# Minibinder variants against a bacterial N-acetylgalactosaminyltransferase

The target is bacterial N,N'-diacetylbacillosaminyl-diphospho-undecaprenol alpha-1,3-N-acetylgalactosaminyltransferase.

Target sequence: MKVLIVANDSDGLIKFRGLLLKNFIQSSYEVACIIPLNDKCNRSRAENELKNVGCKLFFVRMDQRGMNPNNDIKLFLNYKKIIKSWMPQLVLTYTIKPNIYAGLACRFLKVPYVENITGLGTAFQNDGILKKMVIFMYKQALVKTKLVFFENIENRDVMVNLGIISKEKSHVLAGAGVDLEYFSYLDYPDEEKKTRFLFIGRVMKEKGINELFFALENLNSNGIKCTLDILGRYEENYSKKLKKYEDEGWLKYYGVQEDVRPYIKRCHCFVLPSWHEGMANTNLENASCGRPIITSRIHGCLEAVIEGKTGYLCESKNVESLIKAMQRFIELPYEEKKKMGIEGRKYMEIEFDKKKVVAETLNVIKSRI

Starting binder sequence: SEEEQAAEDDRVLAEFPPADTPPEGKILYTRRFQRRVRRMLREGELTPEEAAFFQTVLAYKAPGYRAQ

The predicted pose of the binder on its target:
């Protein structure tokens, strides 16, 4: 039996869906993946890991960021060609372009398919013609879908309320889950006079990085000693700010790291004040390692936190709310900080275990297909 | 002629669901893309359903909108 996975990124596919792929192969499925023919990143490593799991690979050219109709027709035709020639019995799609164009190909070729809406994307962030066009395209792509997975209830409700998919064809998962063995509990760092915060993610305004910078500056200028470690790529407009804040002594930028766990181990608290998320995996990863979480009171972030017990929630786009949450954490006794991290790990074991999310995914597919 | 070919393309496309209701400002796209989709339909690179989808998605017209 053949299963085809269509994704927009090879690194994310193996990182978040590797266990699902292994489970399909262990259940005697032939598994293939369609991934972008990419540029300059860690493609060869992710490709090797996918092959090592047992996946066959197909490649397409994909415009990662825009809606260029000429490129999108080519993408659709390439999906259709691969699906028609390989003849999968089930197709799983991840993210907006695979969901639309591989979903559309499956609809027209009459191949069973399941879509995964892991986030709504930038088109849904602004009311306008692009948003309305994407809504129409989703409606057409989802006509014959068997099932749509969502990673939070708000995104599911948005799509249902827009008439894109019926509630009965939808299912909300606890994101991709977190690998509790890889992100095992890490001993909490020793008590220090300064509090070490960690941010992992793309350095861009939509992750709330500007609010975080202001909060760190404000706290330190008021004599409340704290630091910020940052992992991830930055948008080009941030290079000067990162250098400036490093020179001021409270920020350290480490870039992209293959293994984030040494940085998680050293921090007292993870902070992610995003404006919007599907399910912020870095919240789950840090909580799994036993770190308290400060994150936004929005769907995609708030699910990772039991407020007051495993971390604190701040209001999105609100510097004062973020400062208050961070200061509240700093003022906790050391043993309460440590306990908050332990409770967060327990919460991840109960609600976000990747093994349970993968089992749920497979069971729901089996019951609905 | 171009007029005869356009009429035939329209007859083929009329067998498929009509365009969704456009948003309030329509996206203006080039006649070049429309001709490309119709050519692909005639040459069998797209089925009629597929061509209707792509014509519908990009048939919106918006006064003053330009791909810059």
């Amino acid at each position: 039996m053949k299963v085809l996975i269509v994704a927009n990124d090879s690194d994310g596919l193996i990182k978040f869906r590797g266990l699902l792929l292994k489970n399909f192969i262990q259940s005697s499925y032939e598994v293939a993946c369609i991934i972008p023919l990419n540029d300059k990143c860690n493609r060869s490593r992710a490709e090797n890991e996918l092959k090592n799991v047992g996946c066959k690979l197909f490649f397409v050219r994909m415009d990662q960021r825009g809606m260029n109709p000429n490129n999108d027709i080519k993408l659709f035709l390439n999906y259709k060609k691969i699906i028609k020639s390989w003849m999968p019995q089930l197709v799983l799609t991840y993210t907006i372009k695979p969901n639309i164009y591989a979903g559309l190909a499956c609809r027209f070729l009459k191949v069973p398919y399941v879509e995964n809406i892991t986030g709504l994307g930038t088109a849904f962030q602004n009311d306008g013609i692009l948003k309305k066009m994407v809504i129409f395209m989703y409606k057409q792509a989802l006509v014959k879908t068997k099932l749509v997975f969502f990673e939070n209830i708000e995104n599911r409700d948005v799509m249902v309320n827009l008439g894109i998919i019926s509630k009965e064809k939808s299912h909300v998962l606890a994101g991709a889950g977190v690998d509790l063995e890889y992100f095992s509990y890490l001993d909490y760092p020793d008590e220090e006079k300064k509090t070490r915060f960690l941010f992992i993610g793309r350095v861009m305004k939509e992750k709330g990085i500007n609010e975080l910078f202001f909060a760190l500056e404000n706290l330190n200028s008021n004599g409340i000693k704290c630091t910020l470690d940052i992992l991830g790529r930055y948008e080009e407009n941030y290079s000067k700010k990162l250098k400036k804040y490093e020179d001021e002594g409270w920020l350290k930028y480490y870039g992209v790291q293959e293994d984030v766990r040494p940085y998680i181990k050293r921090c007292h608290c993870f902070v992610l004040p995003s404006w919007h998320e599907g399910m912020a995996n870095t919240n789950l990863e840090n909580a799994s390692c036993g770190r308290p979480i400060i994150t936004s009171r929005i769907h995609g972030c708030l699910e990772a936190v039991i407020e007051g017990k495993t971390g604190y929630l701040c209001e999105s786009k609100n510097v004062e709310s973020l400062i208050k949450a961070m200061q509240r954490f700093i003022e906790l006794p050391y043993e309460e900080k440590k306990k908050m991290g332990i409770e967060g790990r327990k919460y991840m074991e109960i609600e976000f275990d990747k093994k349970k999310v993968v089992a749920e995914t497979l069971n729901v597919i089996k019951s609905r297909i | 002629s171009e007029e005869e070919q356009a009429a035939e393309d329209d007859r083929v496309l009329a067998e498929f669901p009509p365009a969704d209701t456009p948003p309030e400002g329509k996206i203006l796209y080039t006649r070049r893309f429309q001709r490309r989709v119709r050519r692909m339909l005639r040459e069998g690179e797209l089925t009629p359903e597929e061509a209707a989808f792509f014509q519908t998605v990009l048939a919106y017209k918006a006064p003053g909108y330009r791909a810059q």

All structures and binding effects described here come from computation, and none has been measured.

## Asp20 to Leu, Phe54 to Asn and Leu58 to Tyr

Replacing the binder's Asp20 with Leu, Phe54 with Asn and Leu58 with Tyr gives a much poorer predicted binder, with no reliable pose. Originally, Phe54 lies against target Ile73, Phe76 and Tyr101, Leu58 meets target Pro69, and Asp20 makes no lasting contact. Putting polar Asn into that hydrophobic patch is a plausible cause, though the replacements are not tested separately.

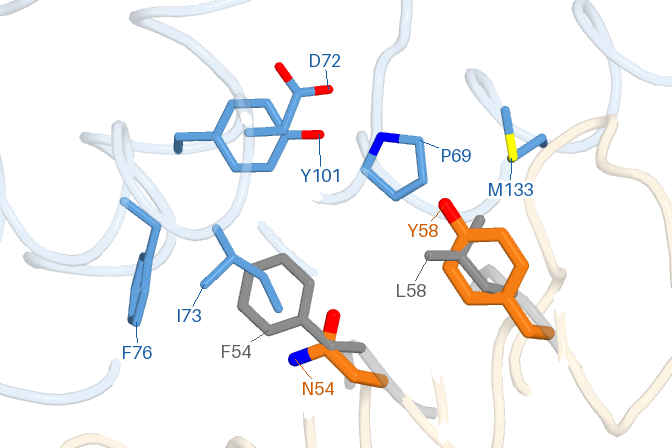
Phe54 to Asn and Leu58 to Tyr overlaid on the earlier pose near target Pro69, Ile73, Phe76 and Tyr101, with old side chains gray, new ones orange and target residues blue. Here and below, any dashes link polar atoms that lie close in one sampled model; the text follows the consensus of the predictions, so the two can differ.

## Ile27 to Val, Glu50 to Phe and Phe53 to Gly

Together, Ile27 to Val, Glu50 to Phe and Phe53 to Gly are predicted to destabilize the complex severely. The variant cannot be placed with confidence. It lacks Glu50's salt bridge to target Lys80 and the Phe53 ring that covers target Leu104, Phe136, Met137 and Gln140. Either probably matters more than Ile27, which has no regular target partner.

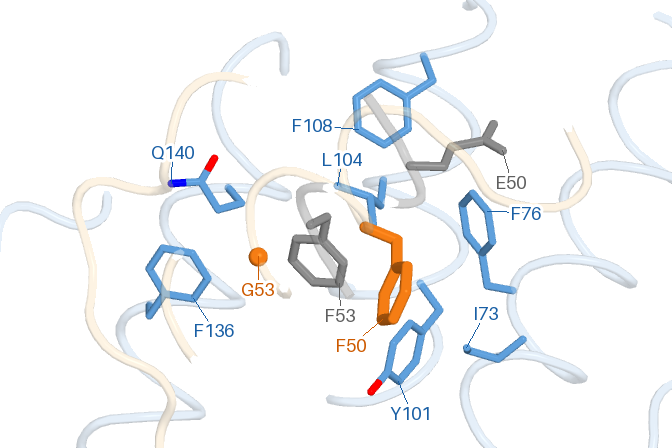
Glu50 to Phe and Phe53 to Gly on the earlier pose, near target Phe76, Leu104, Phe108 and Phe136.

## Glu50 to Leu

With Glu50 to Leu alone, the modelled interaction gets weaker. Glu50 rests against target Phe76 and Phe108 while pairing with Lys80. Leu could suit the rings but offers no negative charge, which may explain the result. Its pose is too uncertain to assign contacts.

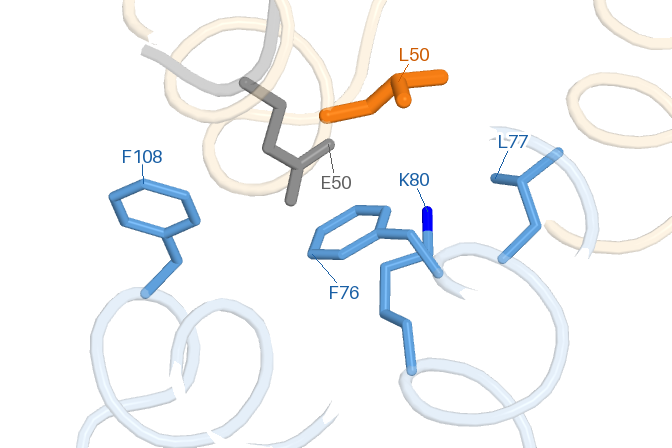
Glu50 to Leu beside target Phe76, Lys80 and Phe108.

## Glu50 to Phe

Glu50 to Phe on its own is a large predicted loss. No dependable pose emerges, despite the aromatic target residues nearby. Like Leu, Phe cannot form the salt bridge to target Lys80, and its rigid bulk may add a further cost.

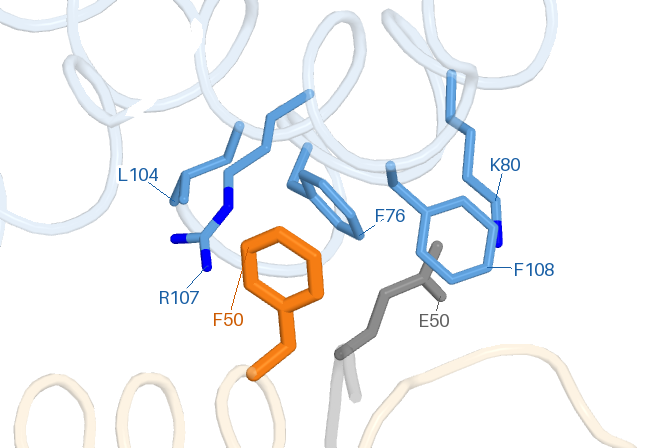
Glu50 to Phe beside target Phe76, Lys80, Arg107 and Phe108.

## Phe33 to Arg, Leu46 to Glu and Glu49 to Asp

Combining Phe33 to Arg, Leu46 to Glu and Glu49 to Asp is predicted to be strongly deleterious. In the starting binder, Phe33 touches target Pro69, Asn70 and Ile73, Leu46 touches Phe76, and Glu49 touches Phe108. The variant's placement is unresolved, but bringing charges to largely nonpolar surfaces is a likely penalty.

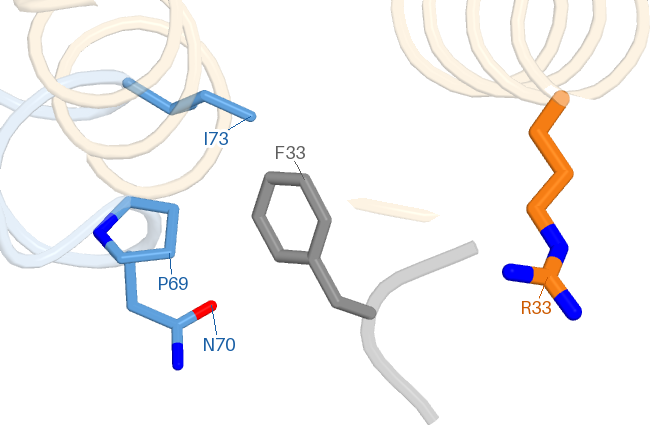
Phe33 to Arg on the earlier pose, near target Pro69, Asn70 and Ile73.

## Phe53 to Asn

The modelled interaction gets far weaker with Phe53 to Asn. This replacement alone leaves the binder without a credible pose. A short, polar amide presumably cannot substitute for the ring against target Leu104, Phe136 and Met137.

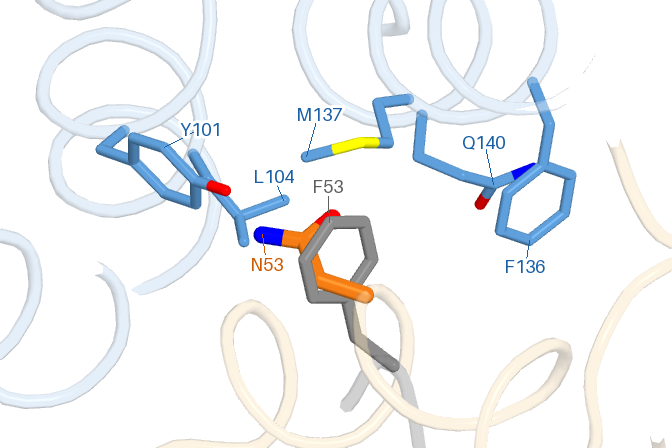
Phe53 to Asn on the earlier pose, near target Leu104, Phe136, Met137 and Gln140.

## Ile27 to Tyr, Glu50 to Tyr and Thr56 to Ile

The variant with Ile27 to Tyr, Glu50 to Tyr and Thr56 to Ile is a far poorer predicted binder. Its contacts cannot be read reliably. Beforehand, Thr56 leans on target Phe136 and Ile27 has no consistent contact. An uncharged ring at position 50 recalls the Phe result, although the other replacements may contribute. The starting binder remains the best design so far.

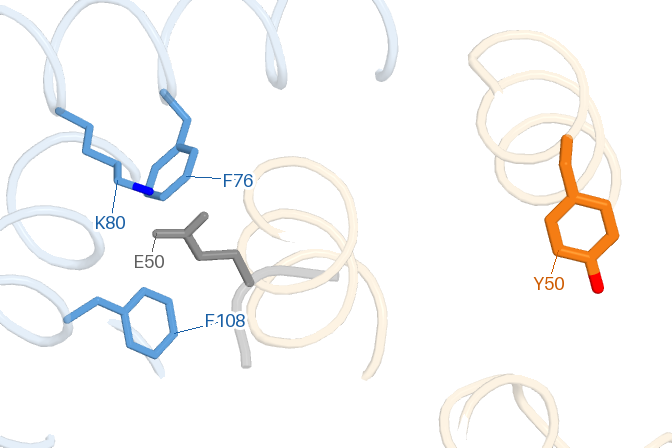
Glu50 to Tyr on the earlier pose, near target Phe76, Lys80 and Phe108.

## Gly64 to Tyr

Gly64 to Tyr is a large predicted gain. Gly makes no stable contact, whereas the Tyr ring reaches target Ile129. The binder also shifts, bringing its Phe53 against target Tyr101 and letting its Lys61 hydrogen-bond to the backbone of target Met67. Both the added hydrophobic cover and the repositioning may help. This variant becomes the best design so far, and Tyr64 is carried forward.

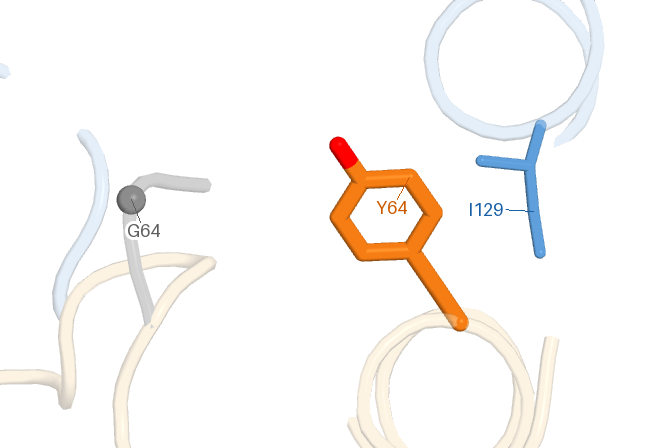
Gly64 to Tyr beside target Ile129, with the old binder overlaid on the new pose.

## Phe53 to Tyr, Phe54 to Tyr and Tyr64 to Lys

Phe53 to Tyr, Phe54 to Tyr and Tyr64 to Lys are jointly predicted to destabilize the complex greatly. No trustworthy pose remains. The two Phe rings sit among target residues including Ile73, Phe76, Tyr101 and Leu104, where added hydroxyls may lack room or partners. Lys64 also removes the ring just gained at target Ile129, so the cause cannot be narrowed down.

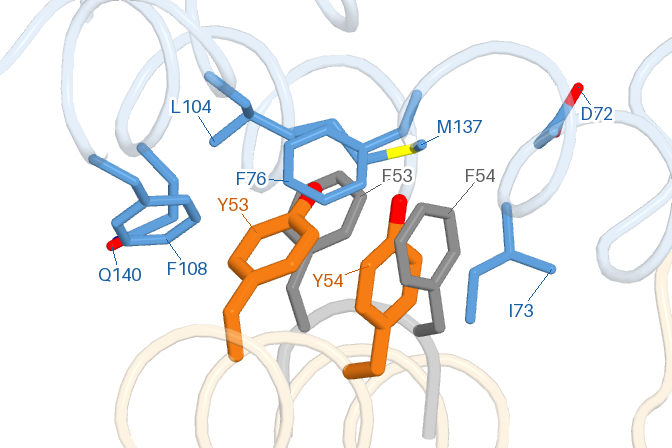
Phe53 to Tyr and Phe54 to Tyr among target Ile73, Phe76, Leu104 and Met137.

## Phe16 to Leu, Glu50 to Asp and Lys61 to Ala

Making Phe16 to Leu, Glu50 to Asp and Lys61 to Ala together is predicted to be deleterious. Phe16 spans target Met67, Asn68 and Pro69, but Leu reaches only Asn68. Asp50 keeps the salt bridge to target Lys80 yet no longer touches Phe108. Ala61 gives up the hydrogen bond to target Met67 and the contact with Met133, and binder Phe53 leaves target Tyr101. Each side chain is smaller, so the cost may be shared.

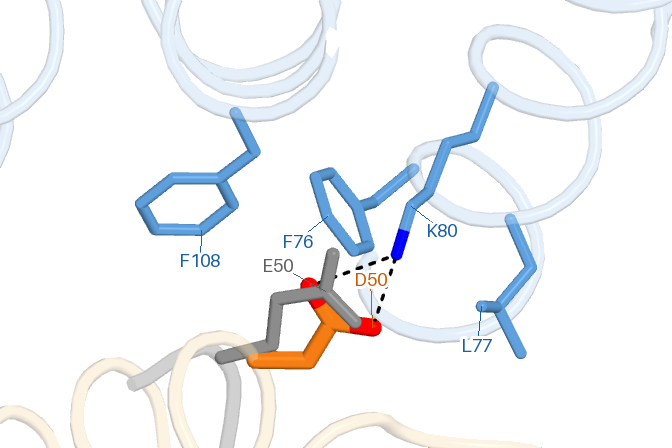
Glu50 to Asp beside target Phe76, Lys80 and Phe108.

## Phe16 to Pro

Phe16 to Pro yields a poorer predicted binder. From its place in a binder loop, Pro retains contact with target Asn68 but misses Met67 and Pro69. The compact ring probably covers too little of the surface that Phe occupies.

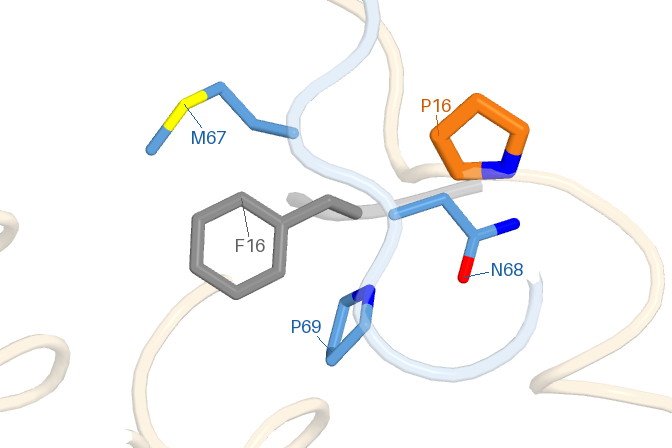
Phe16 to Pro near target Met67, Asn68 and Pro69.

## Phe53 to Leu

The modelled interaction gets weaker with Phe53 to Leu. Leu still meets target Leu104, Phe136, Met137 and Gln140, and trades Tyr101 for Phe108. Unlike Asn, it preserves a defined pose, but the broad, flat Phe ring seems to fill this site better.

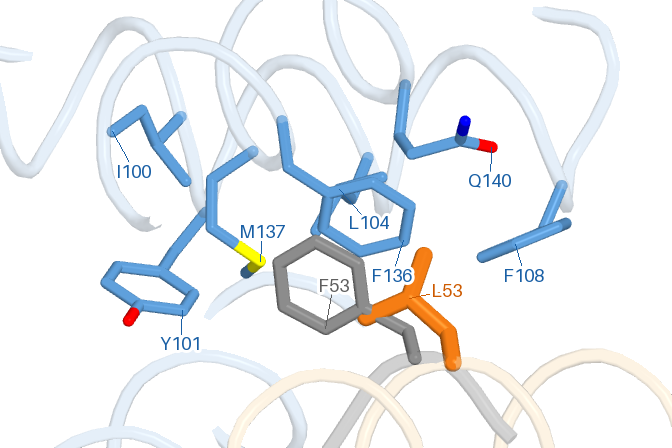
Phe53 to Leu among target Tyr101, Leu104, Phe108 and Phe136.

## Phe33 to Met

Phe33 to Met is predicted to stabilize the complex. Met stays against target Pro69 and Asn70 and loses Ile73, so the contacts alone do not explain the improvement. A flexible, nonpolar chain may simply fit more easily. Met33 joins Tyr64 in the best design so far.

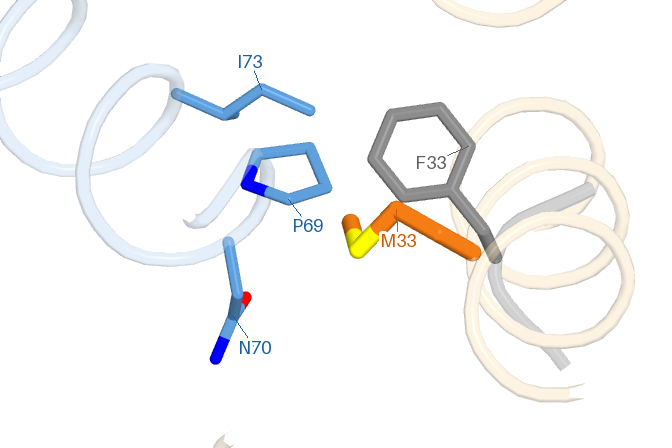
Phe33 to Met near target Pro69, Asn70 and Ile73.

## Phe16 to Pro, Arg36 to Lys and Pro63 to Ala

The combination of Phe16 to Pro, Arg36 to Lys and Pro63 to Ala is predicted to be beneficial. Pro16 keeps target Asn68 but loses Pro69, and Lys36 preserves Arg's hydrogen bond to target Asn70. Ala63 settles against target Ile129, which Pro only grazes, while binder Tyr64 loses a contact with target Met67.

Ala generally suits a helix better than Pro, and Pro16 alone is a predicted loss in the earlier background. The gain may therefore arise at position 63 or 36, but neither is isolated. All three replacements are carried forward.

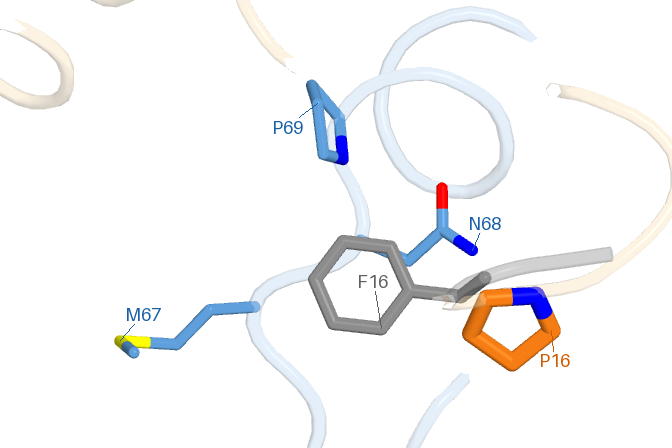
Phe16 to Pro alongside target Met67, Asn68 and Pro69.

## Met33 to Tyr, Thr56 to Trp and Val57 to Ala

Met33 to Tyr, Thr56 to Trp and Val57 to Ala add up to a large predicted loss. The binder has no convincing placement. Tyr might crowd target Pro69 and Asn70, Trp might crowd Phe136, and Ala removes the branches with which Val57 meets target Met133, Phe136 and Met137. Any of these could contribute.

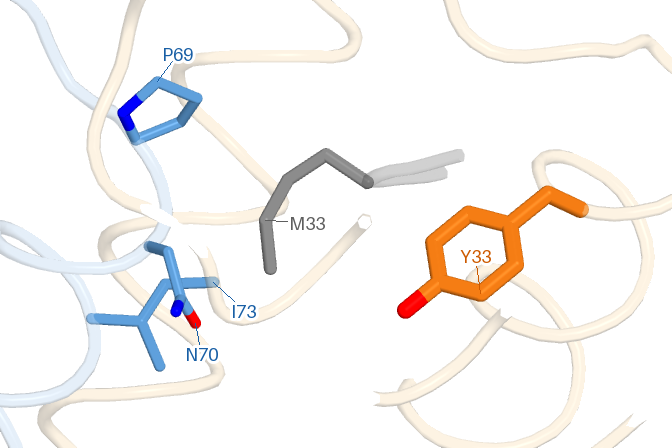
Met33 to Tyr on the earlier pose, near target Pro69, Asn70 and Ile73.

## Val37 to Ala, Phe53 to Glu and Leu58 to Phe

With Val37 to Ala, Phe53 to Glu and Leu58 to Phe, the variant is a poorer predicted binder. Ala37 loses a marginal contact with target Ile73, while Phe58 keeps Pro69 and adds Ile73. Binder Met33 also reaches Ile73, and Lys61 reaches Pro69. Glu53 loses target Met137 and puts a charge beside Leu104 and Phe136, which may outweigh these additions. Why the penalty is milder than for Asn53 is unclear, since the backgrounds differ.

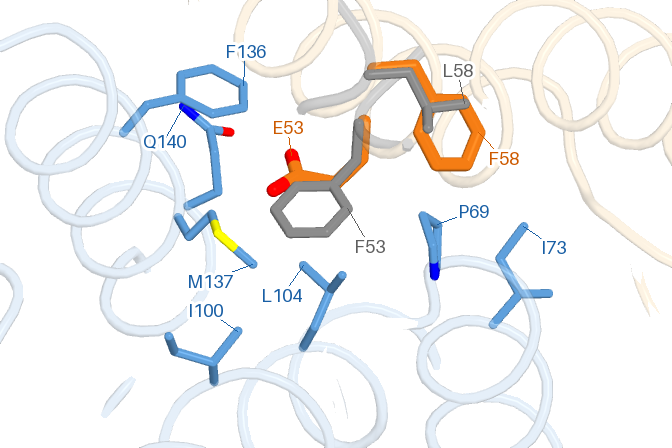
Phe53 to Glu and Leu58 to Phe near target Pro69, Ile73, Leu104, Phe136 and Met137.

## The final design and what the target favors

The best design overall carries Phe16 to Pro, Phe33 to Met, Arg36 to Lys, Pro63 to Ala and Gly64 to Tyr. It is a much better predicted binder than the starting design.

Final sequence: SEEEQAAEDDRVLAEPPPADTPPEGKILYTRRMQRKVRRMLREGELTPEEAAFFQTVLAYKAAYYRAQ

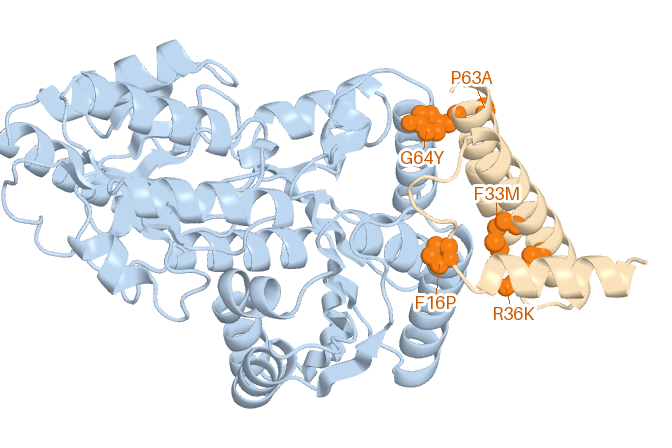
The whole final complex, with the target pale blue, the binder pale orange and side chains that differ from the start as orange spheres.

The predictions favor a binder helix that presents a hydrophobic face to the target's helices. At its center, Phe53 covers target Leu104, Phe136 and Met137 and is preferred to Leu or Asn. Phe54 and Val57 extend this face, though their replacements appear only in combinations. Further along, Tyr60, Ala63 and Tyr64 gather around target Ile129, with Tyr strongly favored over Gly at position 64.

Around this core, the models favor Glu50 for pairing with target Lys80, and Met over Phe at position 33, beside target Pro69. Binder Lys36 and the Leu13 backbone hydrogen-bond to target Asn70, Tyr29 to Asn68, and Lys61 to the Met67 backbone.

The predictions argue most clearly against a smaller or polar side chain at position 53 and a hydrophobic one at position 50. With less certainty, they also discourage adding polarity at position 54, shrinking Val57 or Lys61, and placing Arg or Tyr at position 33.